# Antibody edits at the surface of a bacterial PRD protein

The target was a bacterial PRD domain-containing protein, possibly a single domain of it. Its binding site was mostly helical, mixing hydrophobic and charged side chains.

Target sequence: MNLETRLEILHSSSVIDTDTKDIMVKIINMFKDKYNIILTEENASMMVTHISMAIMRVKNNEDIKSIDVAAYQEVLENENYEKVLEIYDDILAISNISFPEDEKKYILVNICVILENI

The binder was an antibody Fv, with heavy (HC) and light (LC) chains each numbered sequentially.

Starting sequences: VH: EVQLVQSGAEVKKPGESLKISCKGSGYFYGGYAIGWVRQMPGKGLEWMGIIYHGLTNIRYSPSFQGQVTISADKSITTAYLQWSSLKASDTAMYYCARAKVTLDLGRYDLWGQGTLVTVSS VL: DIVMTQTPLSSPVTLGQPASISCRSSQSILNIDRIYMLSWLQQRPGQPPRLLIYENVFRHSGVPDRFSGSGAGTDFTLKISRVEAEDVGVYYCMQFLELPYTFGGGTKVEIK

Predicted complex (target, then binder):
């Protein structure tokens, strides 16, 4: 339905903590304020969920399986690659989380999907 | 309008080749994959395979590996399903469907109207 | 392969009464983000499938709120709170966790 409802379900189910929910609200607002991109359930549900869980996995010292090489290769070939990296750096600044390489790759793929669909 | 438009119905004989199409329009084709689904007469849905836009990365159901070829031409936002030699058992409705690209999250949120393929001698 | 098993095969329902459709997966369909990778599709007579529910619990845009998904573990349910004439058709569950993606066998909802 909308991204706020998604975050409320994740939070009320104790899947994410309050800090993570607040970080995700800031990230959603950053897309609007800096990049003029309105995130919705339709265009960003995957990214919002994945970043939320990546923050929780880092907090809990949990690993993630490696992303499919073919999916990541699409990021490397994307003409918006520099913008994808810029957005990623903004996400790091807001979250203050040091993501492992495997988490970074998933986040980059999700950013790519958003940029391809606007 | 956002849509997937498939090529028209086909009537073929065993041994003939066939290539059917699925054209996406009204959305940015990048960031999506196209899946193919078979529905034999009176039967349920069977997943055939998927092609990721932007790459020639193609994954087949084991049941269809070597039986069909999935391809795409991203310049015209079109995916294809192809047989080199049709069998009577290929008689079915064939759907294409759009999926958002991530390996761990997906759903078919947009479906083509279907292409009926009839193979008979 | 993950096998999706639907019950019942047919669900005749009086107009205005609830319907409940079950789907069981042969193994976990919980992804790395703790989301059940389950979709529910509706296929009305003579029409292509359409998405109703994704990720087990989220209604797709334009789907009436009488449709709801629930479940945990390997057992999932689609409910129609009050069946309308337009709800006649075949309902499929589908897992999106692992290749090959797989469908349930379908449940026919019909008015008795």
């Amino acid at each position: 339905m909308n991204l706020e409802t998604r975050l409320e379900i994740l939070h009320s189910s104790s899947v994410i903590d309050t800090d993570t929910k607040d970080i995700m609200v800031k990230i959603i607002n950053m897309f609007k304020d800096k990049y003029n991109i309105i995130l919705t359930e339709e265009n960003a549900s995957m990214m919002v969920t994945h970043i939320s869980m990546a923050i929780m996995r880092v907090k809990n010292n949990e690993d993630i399986k490696s992303i499919d090489v073919a999916a990541y290769q699409e990021v490397l070939e994307n003409e918006n690659y520099e913008k994808v990296l810029e957005i990623y750096d903004d996400i790091l600044a807001i979250s203050n989380i040091s993501f492992p390489e495997d988490e970074k790759k998933y986040i980059l793929v999700n950013i790519c999907v958003i940029l391809e669909n606007i | 309008e956002v849509q997937l438009v498939q090529s028209g119905a086909e009537v073929k004989k065993p041994g003939e080749s066939l290539k059917i199409s699925c054209k996406g329009s009204g959305y940015f084709y990048g960031g999506y994959a196209i899946g193919w689904v078979r529905q034999m007469p009176g039967k349920g849905l069977e997943w055939m395979g998927i092609i990721y836009h932007g790459l020639t990365n193609i994954r087949y159901s084991p049941s269809f590996q070597g039986q069909v070829t999935i391809s795409a031409d991203k310049s015209i936002t079109t995916a294809y399903l192809q047989w080199s030699s049709l069998k009577a058992s290929d008689t079915a409705m064939y759907y294409c469907a759009r999926a958002k690209v991530t390996l761990d999250l997906g759903r078919y949120d947009l479906w083509g109207q279907g292409t009926l393929v009839t193979v008979s001698s | 392969d993950i096998v999706m098993t639907q019950t019942p095969l047919s669900s005749p329902v009086t107009l205005g009464q609830p319907a409940s459709i079950s789907c069981r997966s042969s193994q976990s369909i919980l992804n790395i983000d703790r989301i059940y990778m389950l979709s529910w599709l509706q296929q009305r007579p003579g029409q292509p499938p359409r998405l109703l529910i994704y990720e087990n619990v989220f209604r797709h845009s334009g789907v009436p709120d009488r449709f709801s998904g629930s479940g945990a573990g390997t057992d999932f349910t689609l409910k129609i709170s009050r069946v309308e004439a337009e709800d006649v058709g075949v309902y499929y569950c589908m897992q999106f966790l692992e290749l090959p993606y797989t469908f349930g066998g379908g449940t026919k909802v019909e008015i008795k």

All structures and binding effects here were computed, and none was tested experimentally. Each design was compared with the parent sequence, meaning the best design up to that point.

## HC Tyr32Phe, HC Asp104Arg and LC Glu55Arg

HC Tyr32 and Asp104 had no stable target contacts, whereas LC Glu55 in CDR-L2 formed a salt bridge with target Arg6. Changing them to phenylalanine, arginine and arginine was predicted to diminish binding, and the parent sequence stayed. No reliable pose emerged. Placing a positive charge opposite Arg6 was a plausible cause, though that edit was not isolated.

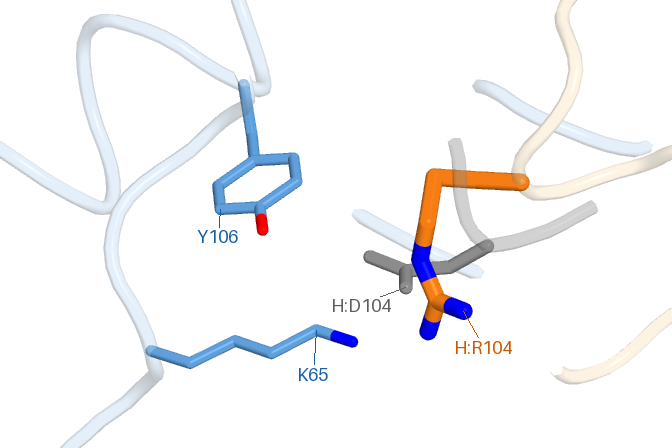
HC Asp104Arg overlaid on the parent pose near target Lys65 and Tyr106, with the old side chain gray, the new orange and target residues blue. Throughout, dashed lines are the polar contacts of just the one model drawn; the description keeps to bonds found in a majority of the models.

## HC Tyr29Thr and HC Leu105Ser

HC Tyr29 in CDR-H1 lacked a lasting contact, and HC Leu105 in CDR-H3 only grazed target Met46. With threonine and serine there, the modelled interface improved, and both edits were carried forward. Thr29 lay against target Glu116 and hydrogen-bonded to its backbone, while Ser105 found no regular partner. Threonine's short hydroxyl-bearing side chain may have suited that backbone, but the edits were not tested separately.

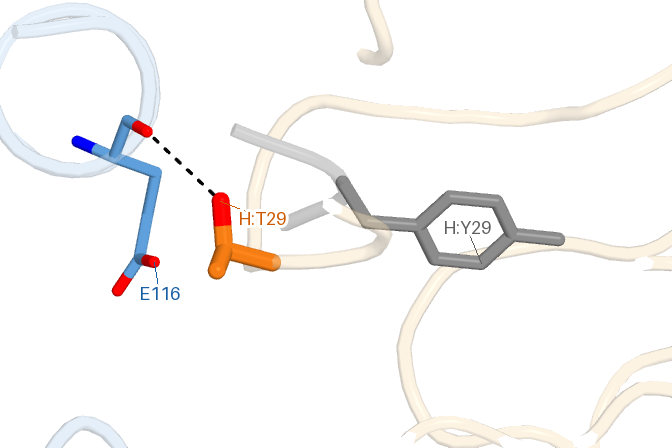
HC Tyr29Thr beside target Glu116.

## HC Lys100Gln and LC Arg34Phe

HC Lys100 in CDR-H3 hydrogen-bonded to the backbone of target Glu42, and LC Arg34 in CDR-L1 rested on target Met53. The design carrying glutamine and phenylalanine scored below the parent sequence and was dropped. Phe34 still reached Met53, but Gln100 made no persistent contact. HC Thr102 and Leu103 also lost their packing against target Met46 and Ile67, suggesting a loosened CDR-H3.

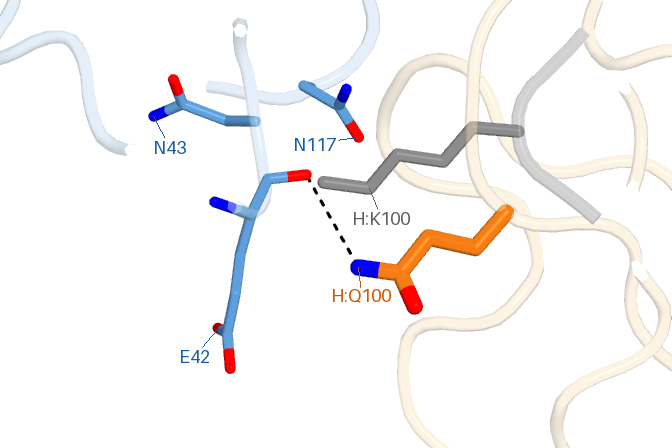
HC Lys100Gln with target Glu42, Asn43 and Asn117.

## HC Ser105Val and LC Tyr54His

HC Ser105 had no stable partner, while the framework residue LC Tyr54 both packed against target Glu41 and hydrogen-bonded to it. Substituting valine and histidine was inferior by the score, so neither was kept. The complex could not be modelled with confidence. Histidine may have been too short to replace tyrosine, although valine could also have contributed.

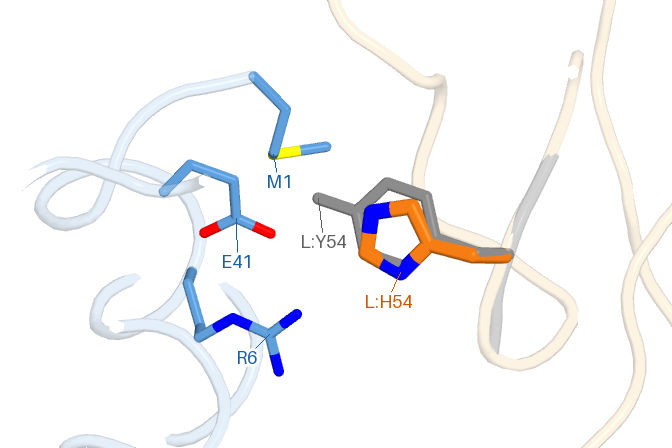
LC Tyr54His overlaid on the parent pose, with target Met1, Arg6 and Glu41.

## LC Tyr54Trp

Here LC Tyr54, the partner of target Glu41, alone became tryptophan. The design scored far below the parent sequence and was discarded. It gave no dependable pose, but the larger ring, lacking a hydroxyl, probably could not reproduce tyrosine's fit and hydrogen bond.

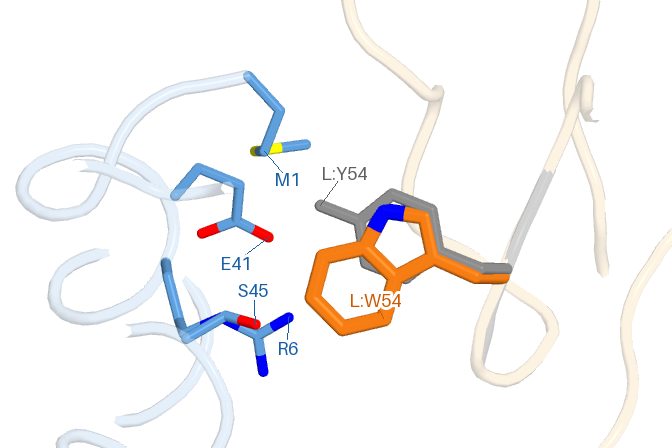
LC Tyr54Trp overlaid on the parent pose, with target Met1, Arg6, Glu41 and Ser45.

## HC Gly30Leu and LC Tyr54Arg

Leucine replaced HC Gly30 in CDR-H1, whose backbone hydrogen-bonded to target Glu116, and arginine replaced LC Tyr54 against target Glu41. The pair was predicted to diminish binding greatly and was not retained. The new contacts were uncertain. Although arginine could complement Glu41, nearby target Arg6 may have repelled it, and leucine's share remained unknown.

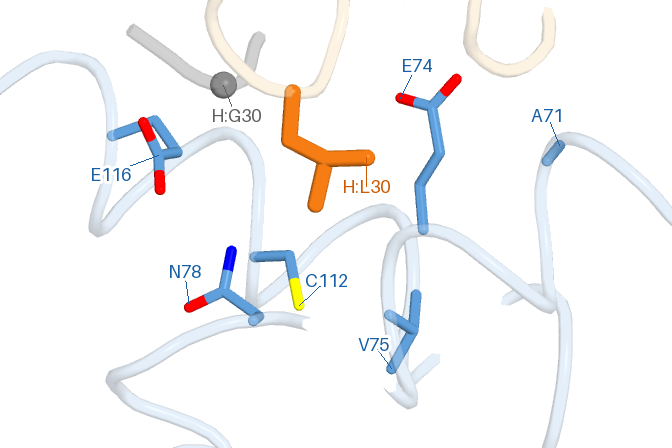
HC Gly30Leu among target Ala71, Glu74, Val75, Asn78, Cys112 and Glu116.

## HC Ser105Trp and LC Tyr54Trp

Tryptophan replaced both the unengaged HC Ser105 and LC Tyr54, which contacted target Glu41. The modelled interface deteriorated, leaving the parent sequence in place. HC Trp105 packed against target Ala71, but LC Trp54 only brushed target Arg6, Glu41 and Ser45. LC Glu55 lost its salt bridge, and HC Arg107 lost both a hydrogen bond to Ser45 and a potentially repulsive approach to Arg6. The setback was smaller than with Tyr54Trp alone, so Trp105 may have partly compensated.

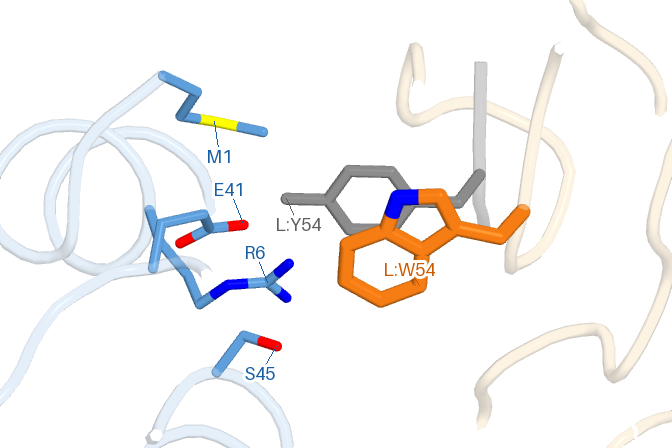
LC Tyr54Trp with target Met1, Arg6, Glu41 and Ser45.

## HC Gly31Ala, LC Ile32Gly and LC Phe58Tyr

HC Gly31 skimmed target Glu116 and Asn117. LC Ile32 contacted target Tyr106 and made a backbone hydrogen bond to target Arg57, while LC Phe58 in CDR-L2 covered target Met1, Arg6 and Ile9. Editing all three was inferior by the score, and none was kept.

LC Gly32 preserved the backbone bond but lost Tyr106, LC Tyr58 lost Ile9, and HC Ala31 made only faint contacts. Reduced hydrophobic packing may have outweighed a new salt bridge between HC Lys100 and target Glu42 and the separation of HC Arg107 from target Arg6.

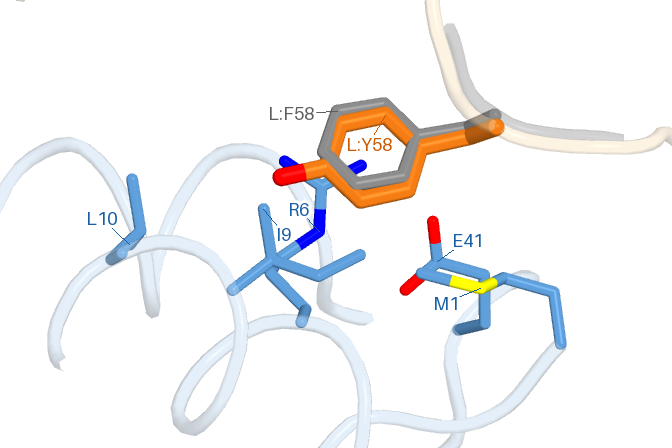
LC Phe58Tyr with target Met1, Arg6, Ile9, Leu10 and Glu41.

## HC Asn57Trp and LC Tyr54Asn

HC Asn57 in CDR-H2, which lightly touched target Ala70, became tryptophan, and LC Tyr54, against target Glu41, became asparagine. This design was far inferior by the score and was set aside. No trustworthy pose was obtained. Asparagine probably lacked tyrosine's reach and packing surface, though the added tryptophan could also have interfered.

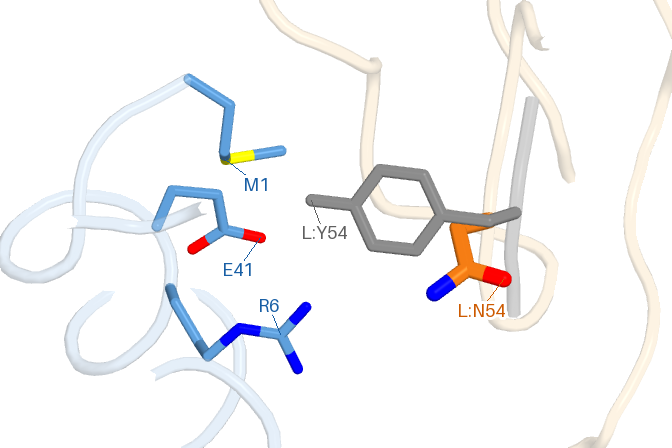
LC Tyr54Asn with target Met1, Arg6 and Glu41.

## HC Lys100Tyr, HC Thr102Val and HC Ser105Leu

In CDR-H3, Lys100 bonded to the backbone of target Glu42, Thr102 lay against target Met46, and Ser105 was unengaged. Tyrosine, valine and leucine together were predicted to boost binding and entered the parent sequence. All three packed against Met46, and Tyr100 and Val102 also reached target Val113. Better coverage of this hydrophobic patch apparently outweighed the lost hydrogen bond between HC Arg107 and target Ser45, although no single edit could be credited.

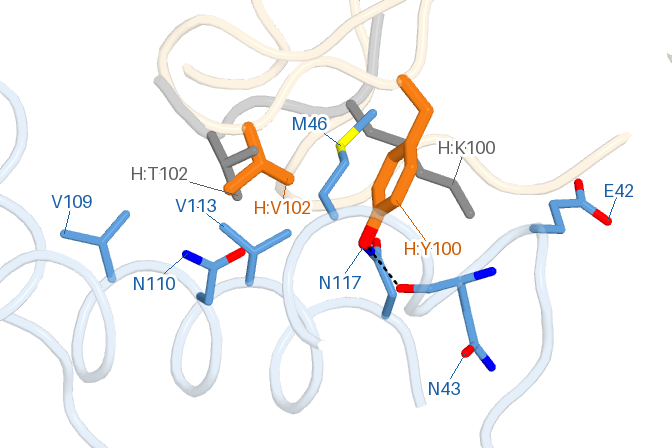
HC Thr102Val and Lys100Tyr with target residues including Glu42, Met46 and Val113.

## HC Gly30Met

HC Gly30, whose backbone now hydrogen-bonded to target Asn117, became methionine. The modelled interface improved greatly, and the edit was kept. Met30 retained that bond and nestled against target Glu74, Cys112, Val113 and Glu116. HC His53 gained a hydrogen bond to Glu74, and HC Arg107 regained its bond to target Ser45. The flexible side chain probably filled space that glycine had left empty. Leucine had been tried only alongside LC Tyr54Arg, so its own suitability remained open.

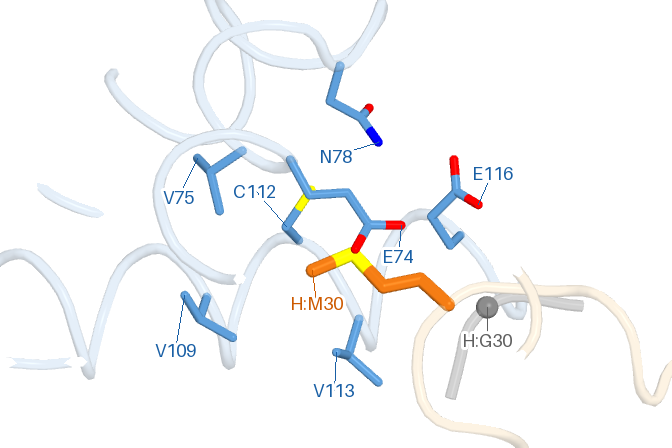
HC Gly30Met among target residues including Glu74, Cys112, Val113 and Glu116.

## HC Tyr100Lys

HC Tyr100 contacted target Met46 and Val113 and hydrogen-bonded to the backbone of target Asn43. Restoring lysine scored above the parent sequence and was carried forward. Lys100 bonded to the backbone of target Glu42 while still lying along Met46. Its positive tip probably suited this acidic edge better than tyrosine or glutamine did, suggesting that the earlier triple edit owed its gain to HC Val102, Leu105 or both.

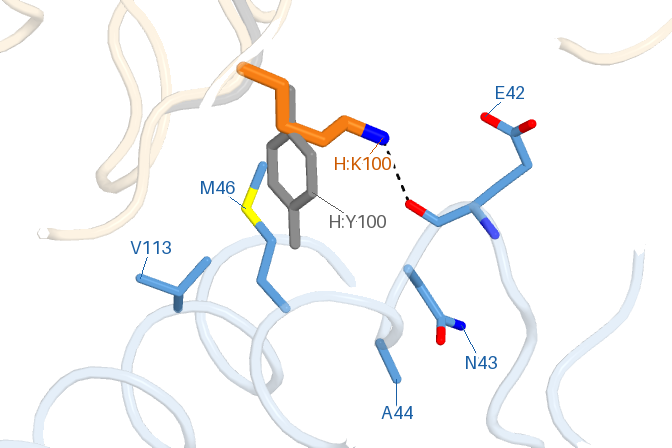
HC Tyr100Lys with target Glu42, Asn43, Ala44, Met46 and Val113.

## HC Gly106Ile and LC Ile29Leu

HC Gly106 in CDR-H3 grazed target Met46, and LC Ile29 in CDR-L1 had no lasting contact. The design with isoleucine and leucine was superior by the score and became the parent sequence. The edited residues' own contacts were unchanged and did not explain this. Elsewhere, HC Val102 and Leu103 gained packing against target His50, and HC Asp104 hydrogen-bonded to it, while HC Tyr32, LC Ile32 and LC Asp33 lost some packing. An indirect adjustment of CDR-H3 was one possible reason.

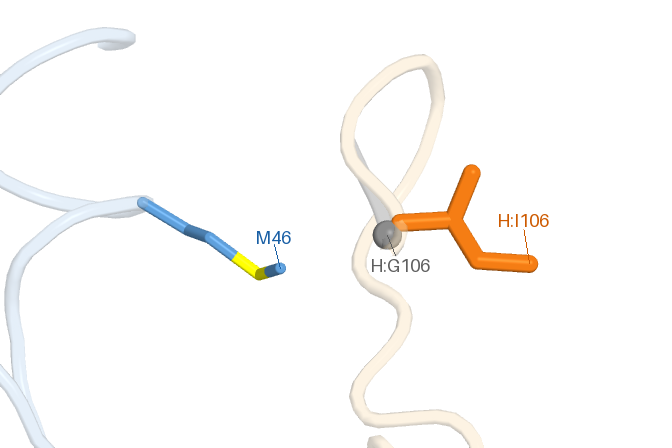
HC Gly106Ile beside target Met46.

## HC Gly31Ala, HC Leu55Ile and LC Phe58Trp

HC Gly31 brushed target Val113, HC Leu55 in CDR-H2 had no stable partner, and LC Phe58 covered target Met1, Arg6 and Ile9. With alanine, isoleucine and tryptophan, the modelled interface deteriorated sharply, and the edits were dropped. LC Trp58 additionally reached target Thr5 and Glu41, while the HC replacements made little or no contact. Despite some added packing elsewhere, HC Met30 lost its bond to target Asn117, and HC Val102 and Leu103 no longer lay against target His50. The added bulk may have shifted the antibody, but no edit was isolated.

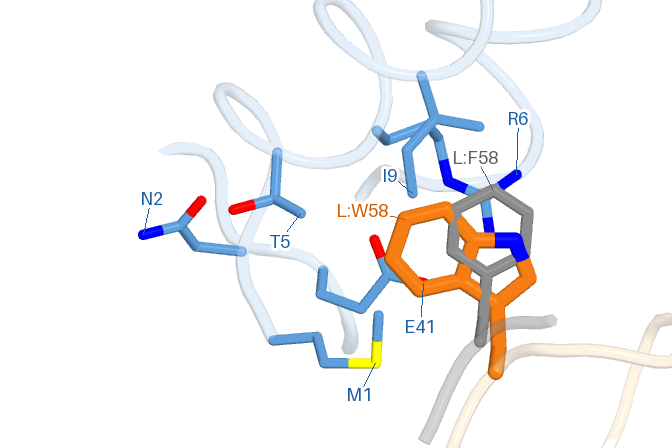
LC Phe58Trp with target Met1, Asn2, Thr5, Arg6, Ile9 and Glu41.

## The resulting design and the target's preferences

The best design carried HC Tyr29Thr, Gly30Met, Thr102Val and Gly106Ile, plus LC Ile29Leu. It scored far above the start, with a confidently predicted interface.

Final sequences: VH: EVQLVQSGAEVKKPGESLKISCKGSGYFTMGYAIGWVRQMPGKGLEWMGIIYHGLTNIRYSPSFQGQVTISADKSITTAYLQWSSLKASDTAMYYCARAKVVLDLIRYDLWGQGTLVTVSS VL: DIVMTQTPLSSPVTLGQPASISCRSSQSLLNIDRIYMLSWLQQRPGQPPRLLIYENVFRHSGVPDRFSGSGAGTDFTLKISRVEAEDVGVYYCMQFLELPYTFGGGTKVEIK

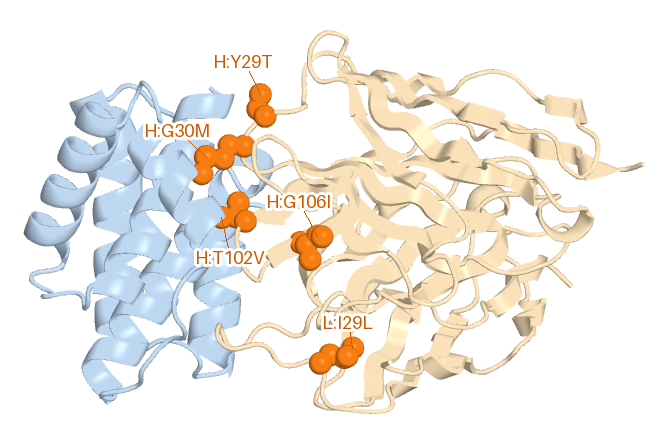
The whole final complex, with the target pale blue, the binder pale orange and side chains differing from the start as orange spheres.

In CDR-H1, the predictions favored a small hydrogen-bonding threonine at HC 29 and, most clearly, a flexible hydrophobic methionine at HC 30 against target Cys112 and Val113. In CDR-H3, they favored lysine at HC 100 and aliphatic residues at HC 102, 103 and 105 around target Met46 and His50, supported by hydrogen bonds from HC Asp104 and Arg107.

On the LC, they favored keeping acidic Asp33 and Glu55 opposite target Arg57 and Arg6, Tyr54 against target Glu41, and Phe58 over target Ile9. The clearest thing to avoid was replacing LC Tyr54, since every design that did so scored lower. Combined edits also argued, less directly, against reversing the charge at LC 55, removing the side chain at LC 32 or enlarging the aromatic side chain at LC 58.